The target is a RelE/ParE family toxin from a type II toxin-antitoxin system in Chloroflexota, possibly a single domain of the protein.

Target sequence: MPTYEVLLRRRAEKQLDRVPYADHLRIVQALLALQDEPRPAGCRKLFDAIYRIRVGAYRIVYKVDDEKKQVVVGKIARRREDTYKGIGGLFQ

Starting nanobody, numbered sequentially rather than by an antibody scheme: DVQLQASGGGSVQAGGSLRLSCVASQNIDRFLYMGWYRQVPGSQRERVALIAREYTRYAGSVEGRFTISRDNAKNSIYLQMNNLKPEDSAVYYCRATSRGSYWGQGTQVTVSS

The two are predicted to dock like this:
């Protein structure tokens, strides 16, 4: 079974640092689960190889590279109206 | 840059115990996760155990026998390996991951019948 490496872009790393303790654990568990299944039940493909999962009030936007077996997390933020605007730039 | 120093490997008879240590050159709270991996010649490294704050996860083959832990004051993680079996023989590597992935040097564990 393929195992993916999960990495954080600078923005996502800083966003995770600011998450309250209780939510932090749940988010980390969800991120580590992507190592075994990068497209879990309930994920949504946004465009190209970019996906979103939900963890409580948080949304996690990530890109999947199946050739490199790599998941790169670009955003970790609470739900809001414009959560997905500018997503293409998160991974540039 | 991040440096990881692994130690504590050795030779032991089956049923014995070993404790591996990994010391990071930086505060380990900065990593998304750390863990232990192992490799036998000719195979890919396999995940043995992960730790992220209070969350831990183990390979099925070691669950109940191995315990990963961390000590933030010492910038260290540990792997307590009990009831060792010959199939646990491998080079063990510690790993830390956040924006990049960093690996320690391996430490050999040899378990004889």
């Amino acid at each position: 079974m393929p195992t993916y490496e999960v990495l954080l872009r600078r923005r996502a790393e800083k966003q995770l640092d600011r998450v309250p303790y209780a939510d932090h654990l749940r988010i980390v568990q969800a991120l580590l689960a992507l190592q075994d299944e990068p497209r879990p039940a309930g994920c949504r493909k946004l465009f190209d190889a970019i996906y979103r999962i939900r963890v409580g009030a948080y949304r996690i936007v990530y890109k999947v590279d199946d050739e490199k077996k790599q998941v790169v997390v670009g955003k970790i933020a609470r739900r809001r109206e414009d959560t997905y605007k500018g997503i293409g730039g998160l991974f540039q | 840059d991040v440096q990881l120093q692994a130690s504590g490997g050795g030779s032991v008879q089956a049923g014995g115990s070993l404790r591996l240590s990994c010391v990071a050159s930086q505060n380990i709270d900065r990593f998304l996760y750390m863990g232990w991996y192992r490799q036998v010649p000719g195979s890919q490294r396999e995940r043995v155990a992960l730790i992220a704050r209070e969350y831990t996860r183990y390979a099925g083959s070691v669950e109940g026998r191995f315990t990963i832990s961390r000590d933030n004051a010492k910038n260290s993680i540990y792997l307590q390996m009990n009831n060792l079996k010959p199939e646990d023989s491998a080079v063990y590597y510690c790993r830390a991951t956040s924006r990049g992935s960093y690996w320690g040097q391996g430490t050999q564990v040899t378990v004889s019948s």

All structures and binding effects described here come from computer predictions, not from measurements.

## Mutant 1: Glu54→Asp

Glu54→Asp, in the nanobody's CDR2, leaves computed binding about the same. Glutamate hydrogen-bonds to the target's Tyr21, while the shorter aspartate only grazes it, so that bond seems to contribute little. The starting design remains the reference against which the next mutant is compared.

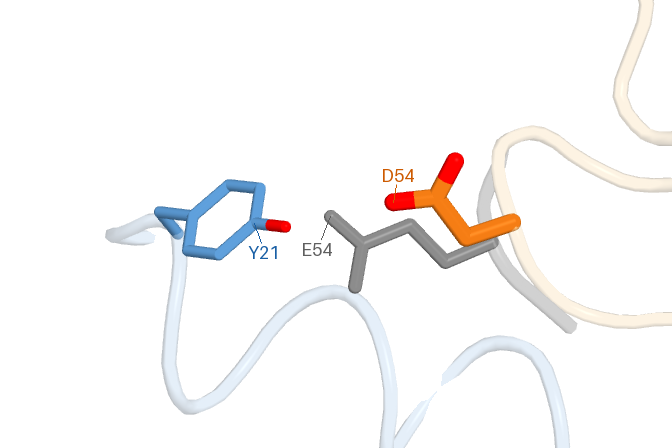
Glu54→Asp beside target Tyr21, with the old side chain in gray, the new one in orange and target residues in blue. Dashes in these pictures mark polar contacts in a single prediction; the text follows the consensus of the predictions, so the two can differ.

## Mutant 2: Glu54→Asp and Tyr55→Val

With Glu54→Asp and Tyr55→Val together in CDR2, computed binding goes up. This time Asp54 keeps the bond to target Tyr21. Tyr55 lay against target Gln29 and Leu32; valine keeps Gln29, and the binder's Arg57 moves in against target Leu32, although CDR1 loses a contact with target Val28.

Since Asp54 alone was neutral, valine probably drives the gain, perhaps by fitting the helix more easily than a large ring. Both edits enter the reference.

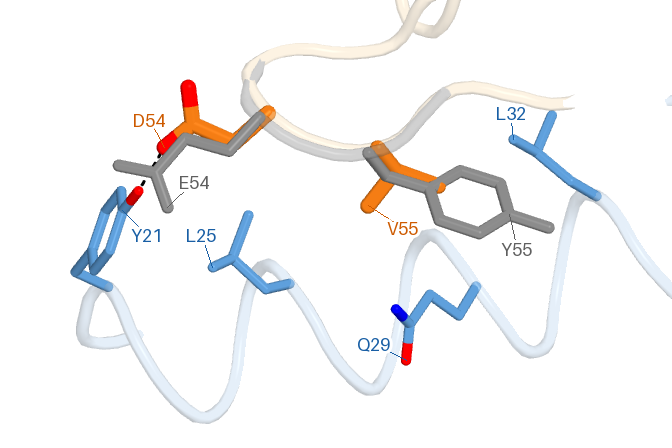
Tyr55→Val and Glu54→Asp near target Tyr21, Leu25, Gln29 and Leu32.

## Mutant 3: Leu32→Gln and Tyr33→Leu

The CDR1 pair Leu32→Gln and Tyr33→Leu is predicted to bind far worse, and the nanobody can no longer be placed reliably. In the reference, binder Leu32 nestles against target Leu8 and Leu31, while Tyr33 touches target Leu32 and hydrogen-bonds to target Gln35. A polar amide may sit badly among those leucines, but this mutant cannot separate the edits.

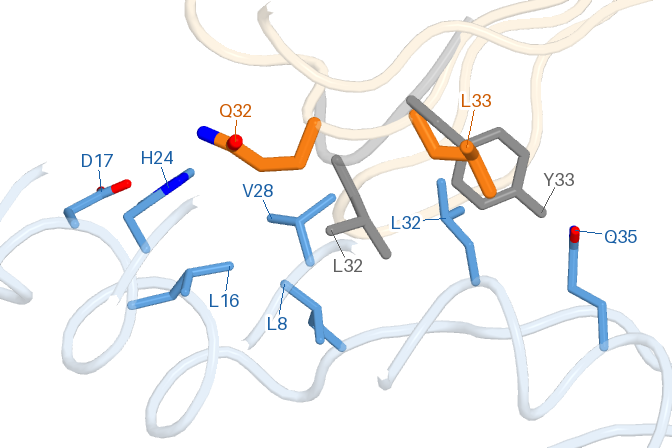
Leu32→Gln and Tyr33→Leu, overlaid on the reference pose near target Leu8, Val28, Leu32 and Gln35.

## Mutant 4: Leu32→Tyr

Leu32→Tyr in CDR1 is computed to be favorable. Tyrosine retains leucine's contacts with target Leu8 and Leu31 and adds a hydrogen bond to the backbone of target Val6. In CDR2, Ala52 and Val55 also gain contacts with target Val28 and Leu25, respectively.

Tyrosine seems well suited to a spot where helix meets strand, offering a ring for the greasy side chains and a hydroxyl for the backbone. This mutant becomes the reference.

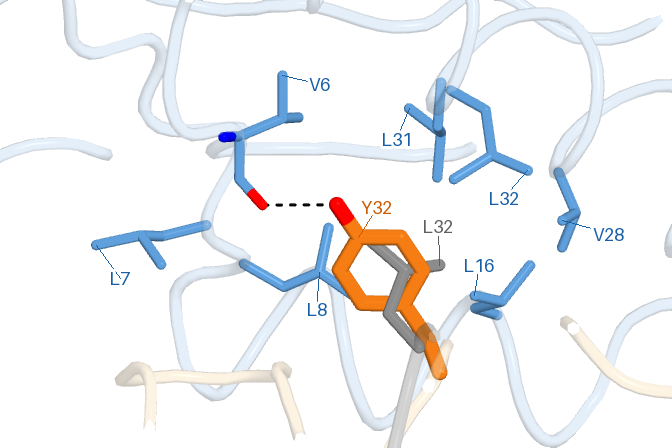
Leu32→Tyr among target Val6, Leu8 and Leu31.

## Mutant 5: Arg53→Gly

Computed binding goes down with Arg53→Gly in CDR2. Arginine's long side chain rested on target Tyr21 and Leu25, whereas glycine makes no lasting contact. The contacts just gained by Ala52 and Val55 disappear too, as does Tyr33's bond to target Gln35. Arg53 may help seat the whole loop, and it stays.

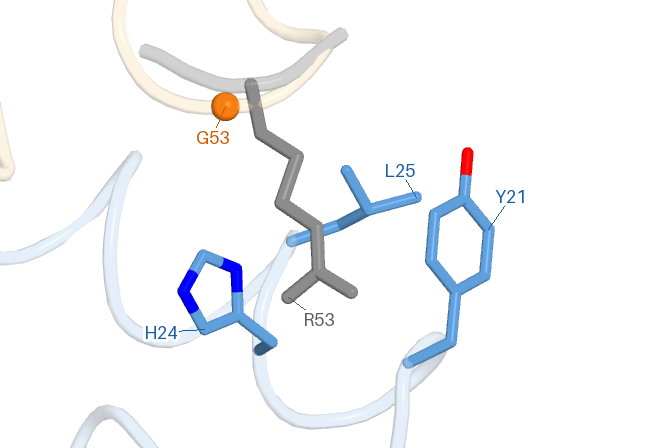
Arg53→Gly beside target Tyr21, His24 and Leu25.

## Mutant 6: Arg30→Ser and Tyr33→Phe

Arg30→Ser with Tyr33→Phe, both in CDR1, is predicted to bind much worse. Position 30 only brushes target Glu13 with either side chain. Phe33, lacking a hydroxyl, gives up the bond to target Gln35 and shifts from target Leu32 to Leu8. Neighboring Tyr32 turns toward target Leu16 and His24, losing its bond to the target's Val6 backbone. That rearrangement is a plausible cost, though neither edit is isolated.

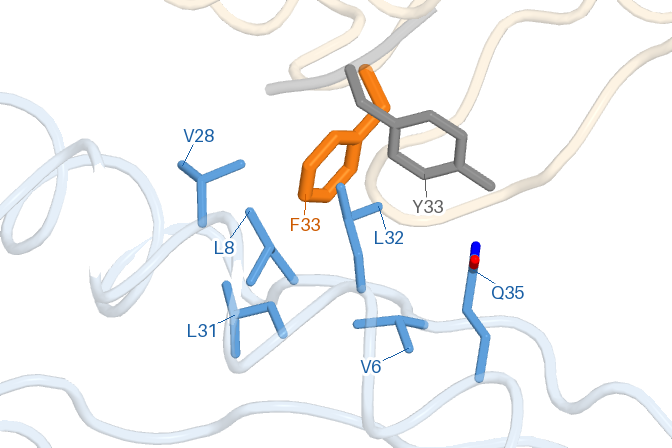
Tyr33→Phe near target Val6, Leu8, Leu32 and Gln35.

## Mutant 7: Arg53→Asp and Ser98→Gly

Combining Arg53→Asp in CDR2 with Ser98→Gly in CDR3 is computed to be strongly unfavorable. Asp53 hydrogen-bonds to target His24 and still touches Leu25, but leaves Tyr21. Gly98 preserves the backbone-to-backbone hydrogen bond with target Leu8, yet cannot replace serine's bond to target Glu13. The charge reversal, the missing hydroxyl or both could be responsible.

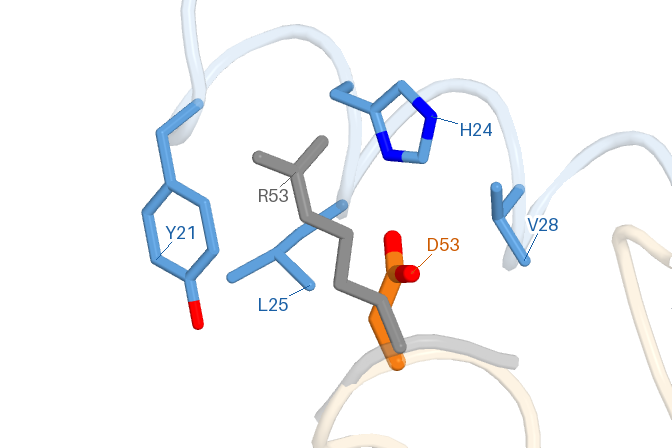
Arg53→Asp near target Tyr21, His24 and Leu25.

## Mutant 8: Ala52→Pro and Arg53→Ser

Computed binding falls sharply with Ala52→Pro and Arg53→Ser in CDR2. Proline keeps alanine's contact with target Val28 and also reaches Leu25, but serine loses arginine's hold on target Tyr21 and Leu25. This echoes Arg53→Gly, although proline's constraint on the backbone may add a cost of its own.

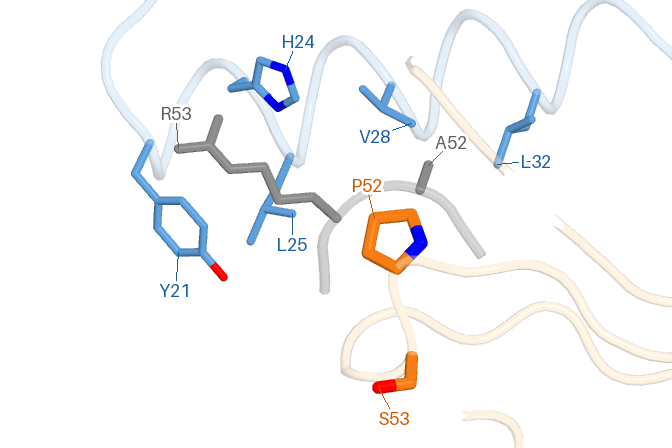
Ala52→Pro and Arg53→Ser facing target Tyr21, Leu25 and Val28.

## Mutant 9: Arg53→Trp and Thr97→Leu

The mutant carrying Arg53→Trp in CDR2 and Thr97→Leu in CDR3 is predicted to bind far worse, with no dependable binding geometry. Arg53 lay along target Tyr21 and Leu25, and Thr97 only skimmed target Val6 and Leu7. Either bulkier replacement could crowd the interface, but there are no trustworthy new contacts to check.

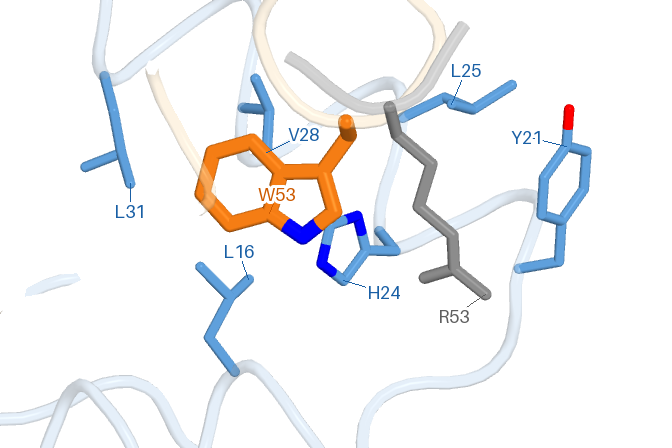
Arg53→Trp, overlaid on the reference pose near target Tyr21, His24 and Leu25.

## Mutant 10: Arg99→Tyr and Ser101→Thr

In CDR3, Arg99→Tyr plus Ser101→Thr sends computed binding steeply down and leaves the nanobody's position uncertain. Arg99 lay against target Arg9 and Arg10 and formed a salt bridge with target Glu13, while Ser101 hydrogen-bonded to target Glu5. Tyrosine removes the like-charge pairing with Arg10 but also the salt bridge, and threonine adds a branch beside the strand. Which matters more is unresolved.

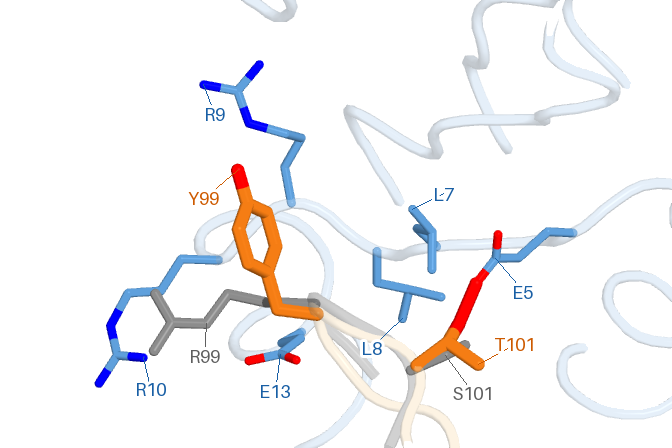
Arg99→Tyr and Ser101→Thr near target Glu5, Arg9, Arg10 and Glu13.

## Mutant 11: Tyr33→Phe and Ser98→Arg

Tyr33→Phe in CDR1 and Ser98→Arg in CDR3 are together computed to be very unfavorable. Phe33 touches target Leu8, Leu31 and Leu32 but has no bond to Gln35. Arg98 forms a salt bridge with target Glu13, while the backbone bond to target Leu8 is lost. As in the other Phe33 mutant, Tyr32 lets go of the target's Val6 backbone. The new contacts apparently cannot make up for releasing the strand.

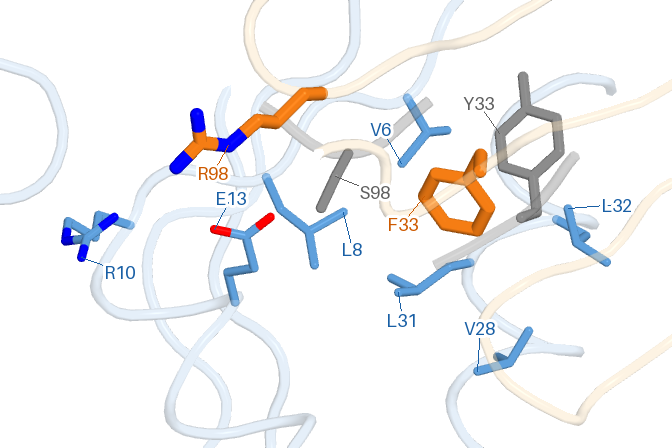
Tyr33→Phe and Ser98→Arg near target Val6, Leu8, Glu13, Leu31 and Leu32.

## Mutant 12: Tyr33→Arg

On its own, Tyr33→Arg in CDR1 lowers computed binding considerably. Arginine still hydrogen-bonds to target Gln35 but loses tyrosine's contact with target Leu32. This suggests that nonpolar contact matters more here than the hydrogen bond, and that a charge is poorly tolerated.

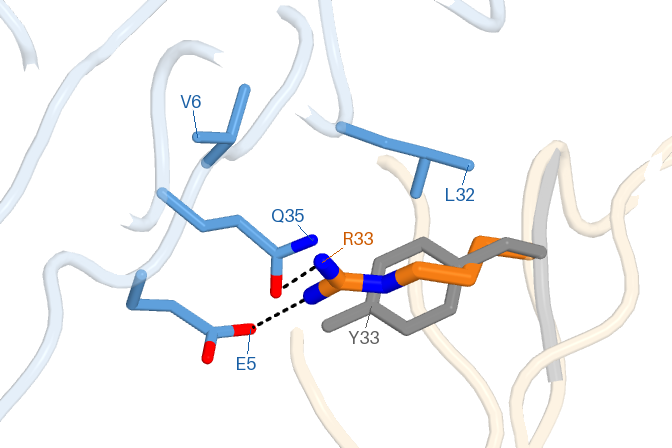
Tyr33→Arg beside target Leu32 and Gln35.

## Mutant 13: Arg95→Ser

Arg95→Ser, at the base of CDR3, is predicted to bind much worse. Arginine formed a salt bridge with target Glu5, and the short, neutral serine makes no persistent contact. Ala52 also slips off target Val28. The charge pair looks like an important anchor.

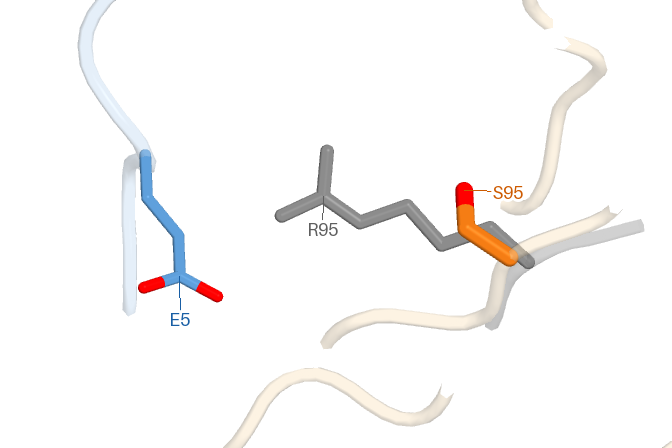
Arg95→Ser opposite target Glu5.

## Mutant 14: Arg95→Asp

With Arg95→Asp, computed binding again drops a long way, and this time no convincing placement emerges. Aspartate removes the salt bridge and would bring a negative charge toward target Glu5. Both substitutions point to a need for a long, positive side chain, so the reference keeps Arg95.

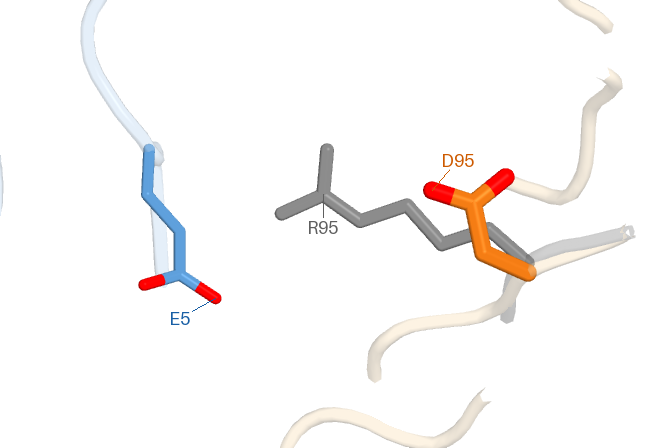
Arg95→Asp, overlaid on the reference pose opposite target Glu5.

## Mutant 15: Leu50→His and Ser98→Ile

Leu50→His in CDR2 with Ser98→Ile in CDR3 is computed to be highly unfavorable, and the complex cannot be modelled with confidence. Leu50 made only glancing contact with target Leu32 and Gln35, whereas Ser98 bonded to target Leu8 and Glu13. Isoleucine has no hydroxyl to offer Glu13, though histidine may contribute to the loss as well.

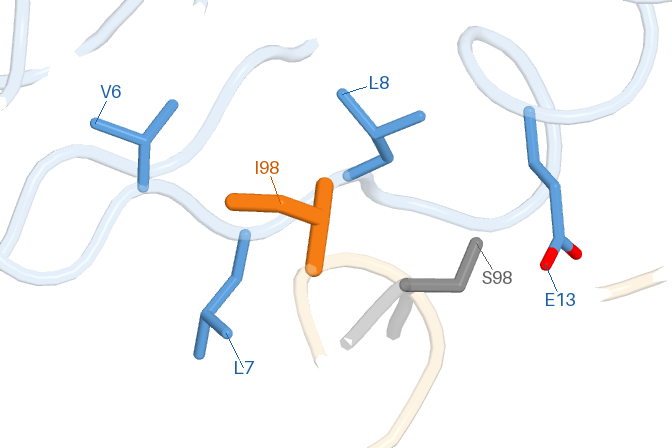
Ser98→Ile, overlaid on the reference pose near target Leu8 and Glu13.

## Mutant 16: Asp54→Tyr and Gly100→Ile

Asp54→Tyr in CDR2 with Gly100→Ile in CDR3 is predicted to bind better. Tyr54 trades aspartate's hydrogen bond to target Tyr21 for broad contact with target Tyr21, His24 and Leu25. Arg53 gains a salt bridge with target Asp17, and Leu50 settles against target Leu32, though Ala52 leaves target Val28.

Position 100 only grazes target Leu7 before and after. The new ring covering the helix is therefore the likelier explanation, but it is not tested alone. Both edits join the reference.

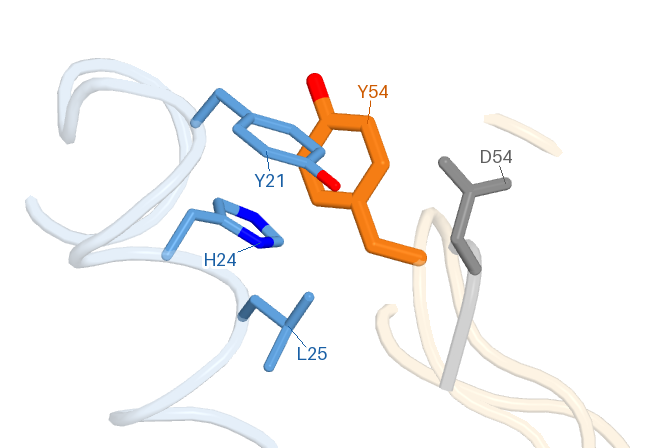
Asp54→Tyr against target Tyr21, His24 and Leu25.

## Mutant 17: Tyr33→Leu

Computed binding goes up with Tyr33→Leu in CDR1. Leucine keeps the contact with target Leu32 and drops the bond to target Gln35. Tyr32 loses touch with target Leu31, and Leu50 with target Leu32, so the contacts alone do not explain the gain. A compact nonpolar side chain may simply fit better.

The result also casts suspicion on Gln32 in the third mutant, although the surrounding sequence has since changed. Leu33 is carried into the reference.

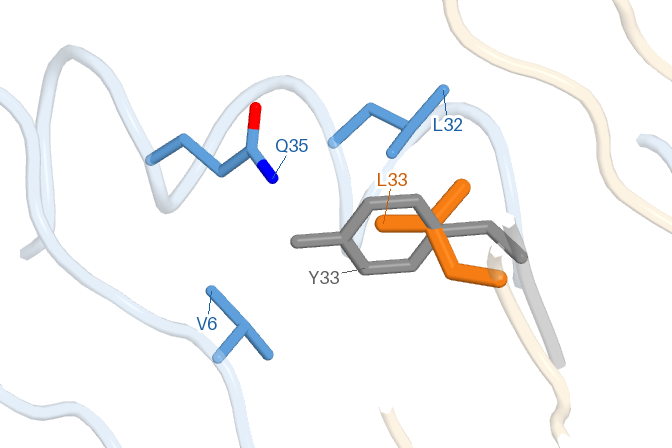
Tyr33→Leu near target Val6, Leu32 and Gln35.

## Mutant 18: Ser98→Ile

Ser98→Ile alone, in CDR3, is predicted to bind far worse. The backbone bond to target Leu8 survives, but the hydrogen bond to target Glu13 becomes a simple touch. Arg99 also loses contact with target Glu13, and Val55 with target Val28. A small hydroxyl-bearing side chain appears to suit this glutamate much better than a branched hydrocarbon, and Ser98 stays.

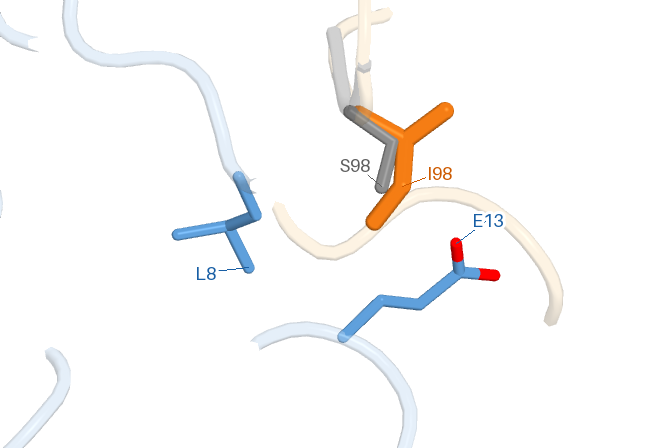
Ser98→Ile beside target Leu8 and Glu13.

## What this target wants from a binder

The best design is mutant 17, which differs from the start by Leu32→Tyr, Tyr33→Leu, Glu54→Tyr, Tyr55→Val and Gly100→Ile. It is predicted to bind far better than the starting nanobody, with a confidently modelled interface.

Final sequence: DVQLQASGGGSVQAGGSLRLSCVASQNIDRFYLMGWYRQVPGSQRERVALIARYVTRYAGSVEGRFTISRDNAKNSIYLQMNNLKPEDSAVYYCRATSRISYWGQGTQVTVSS

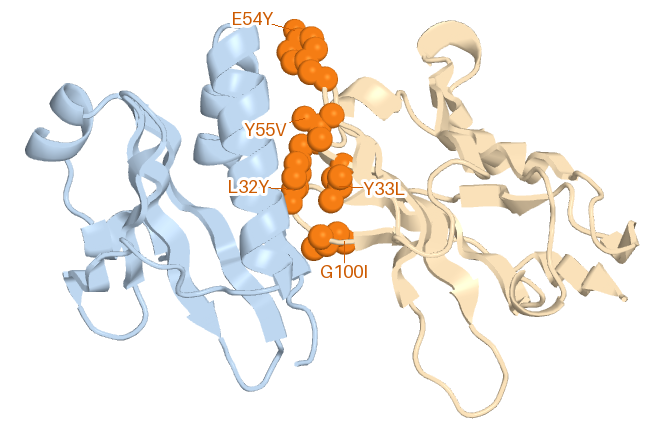
The final complex, with the target in pale blue, the binder in pale orange and side chains that differ from the start as orange spheres.

Along the target's strand and nearby Glu13, the predictions favor precise polar contacts. Binder Arg95 pairs with target Glu5, supported by Ser101. Ser98 bonds to the backbone of target Leu8 and to target Glu13. Tyr32 combines a ring against target Leu8 with a bond to the target's Val6 backbone.

On the helical face, they favor nonpolar surface of the right size: leucine at binder position 33 against target Leu32, valine at 55 against target Leu25, Val28 and Gln29, and probably tyrosine at 54 across target Tyr21, His24 and Leu25. Arg53 supplies length and a positive charge for target Asp17. Framework Arg47 bonds to target Gln35 and Asp36, though no mutant tests it.

The predictions argue against removing the arginines at binder positions 53 and 95, putting a charge at 33, or replacing the serine at 98 with a bulky nonpolar residue. Phenylalanine at 33 is also suspect, though it appears only in paired edits. Hydrogen bonds from binder positions 33 and 54 to the helix seem expendable, while those to the target's strand backbone and Glu13 look worth protecting.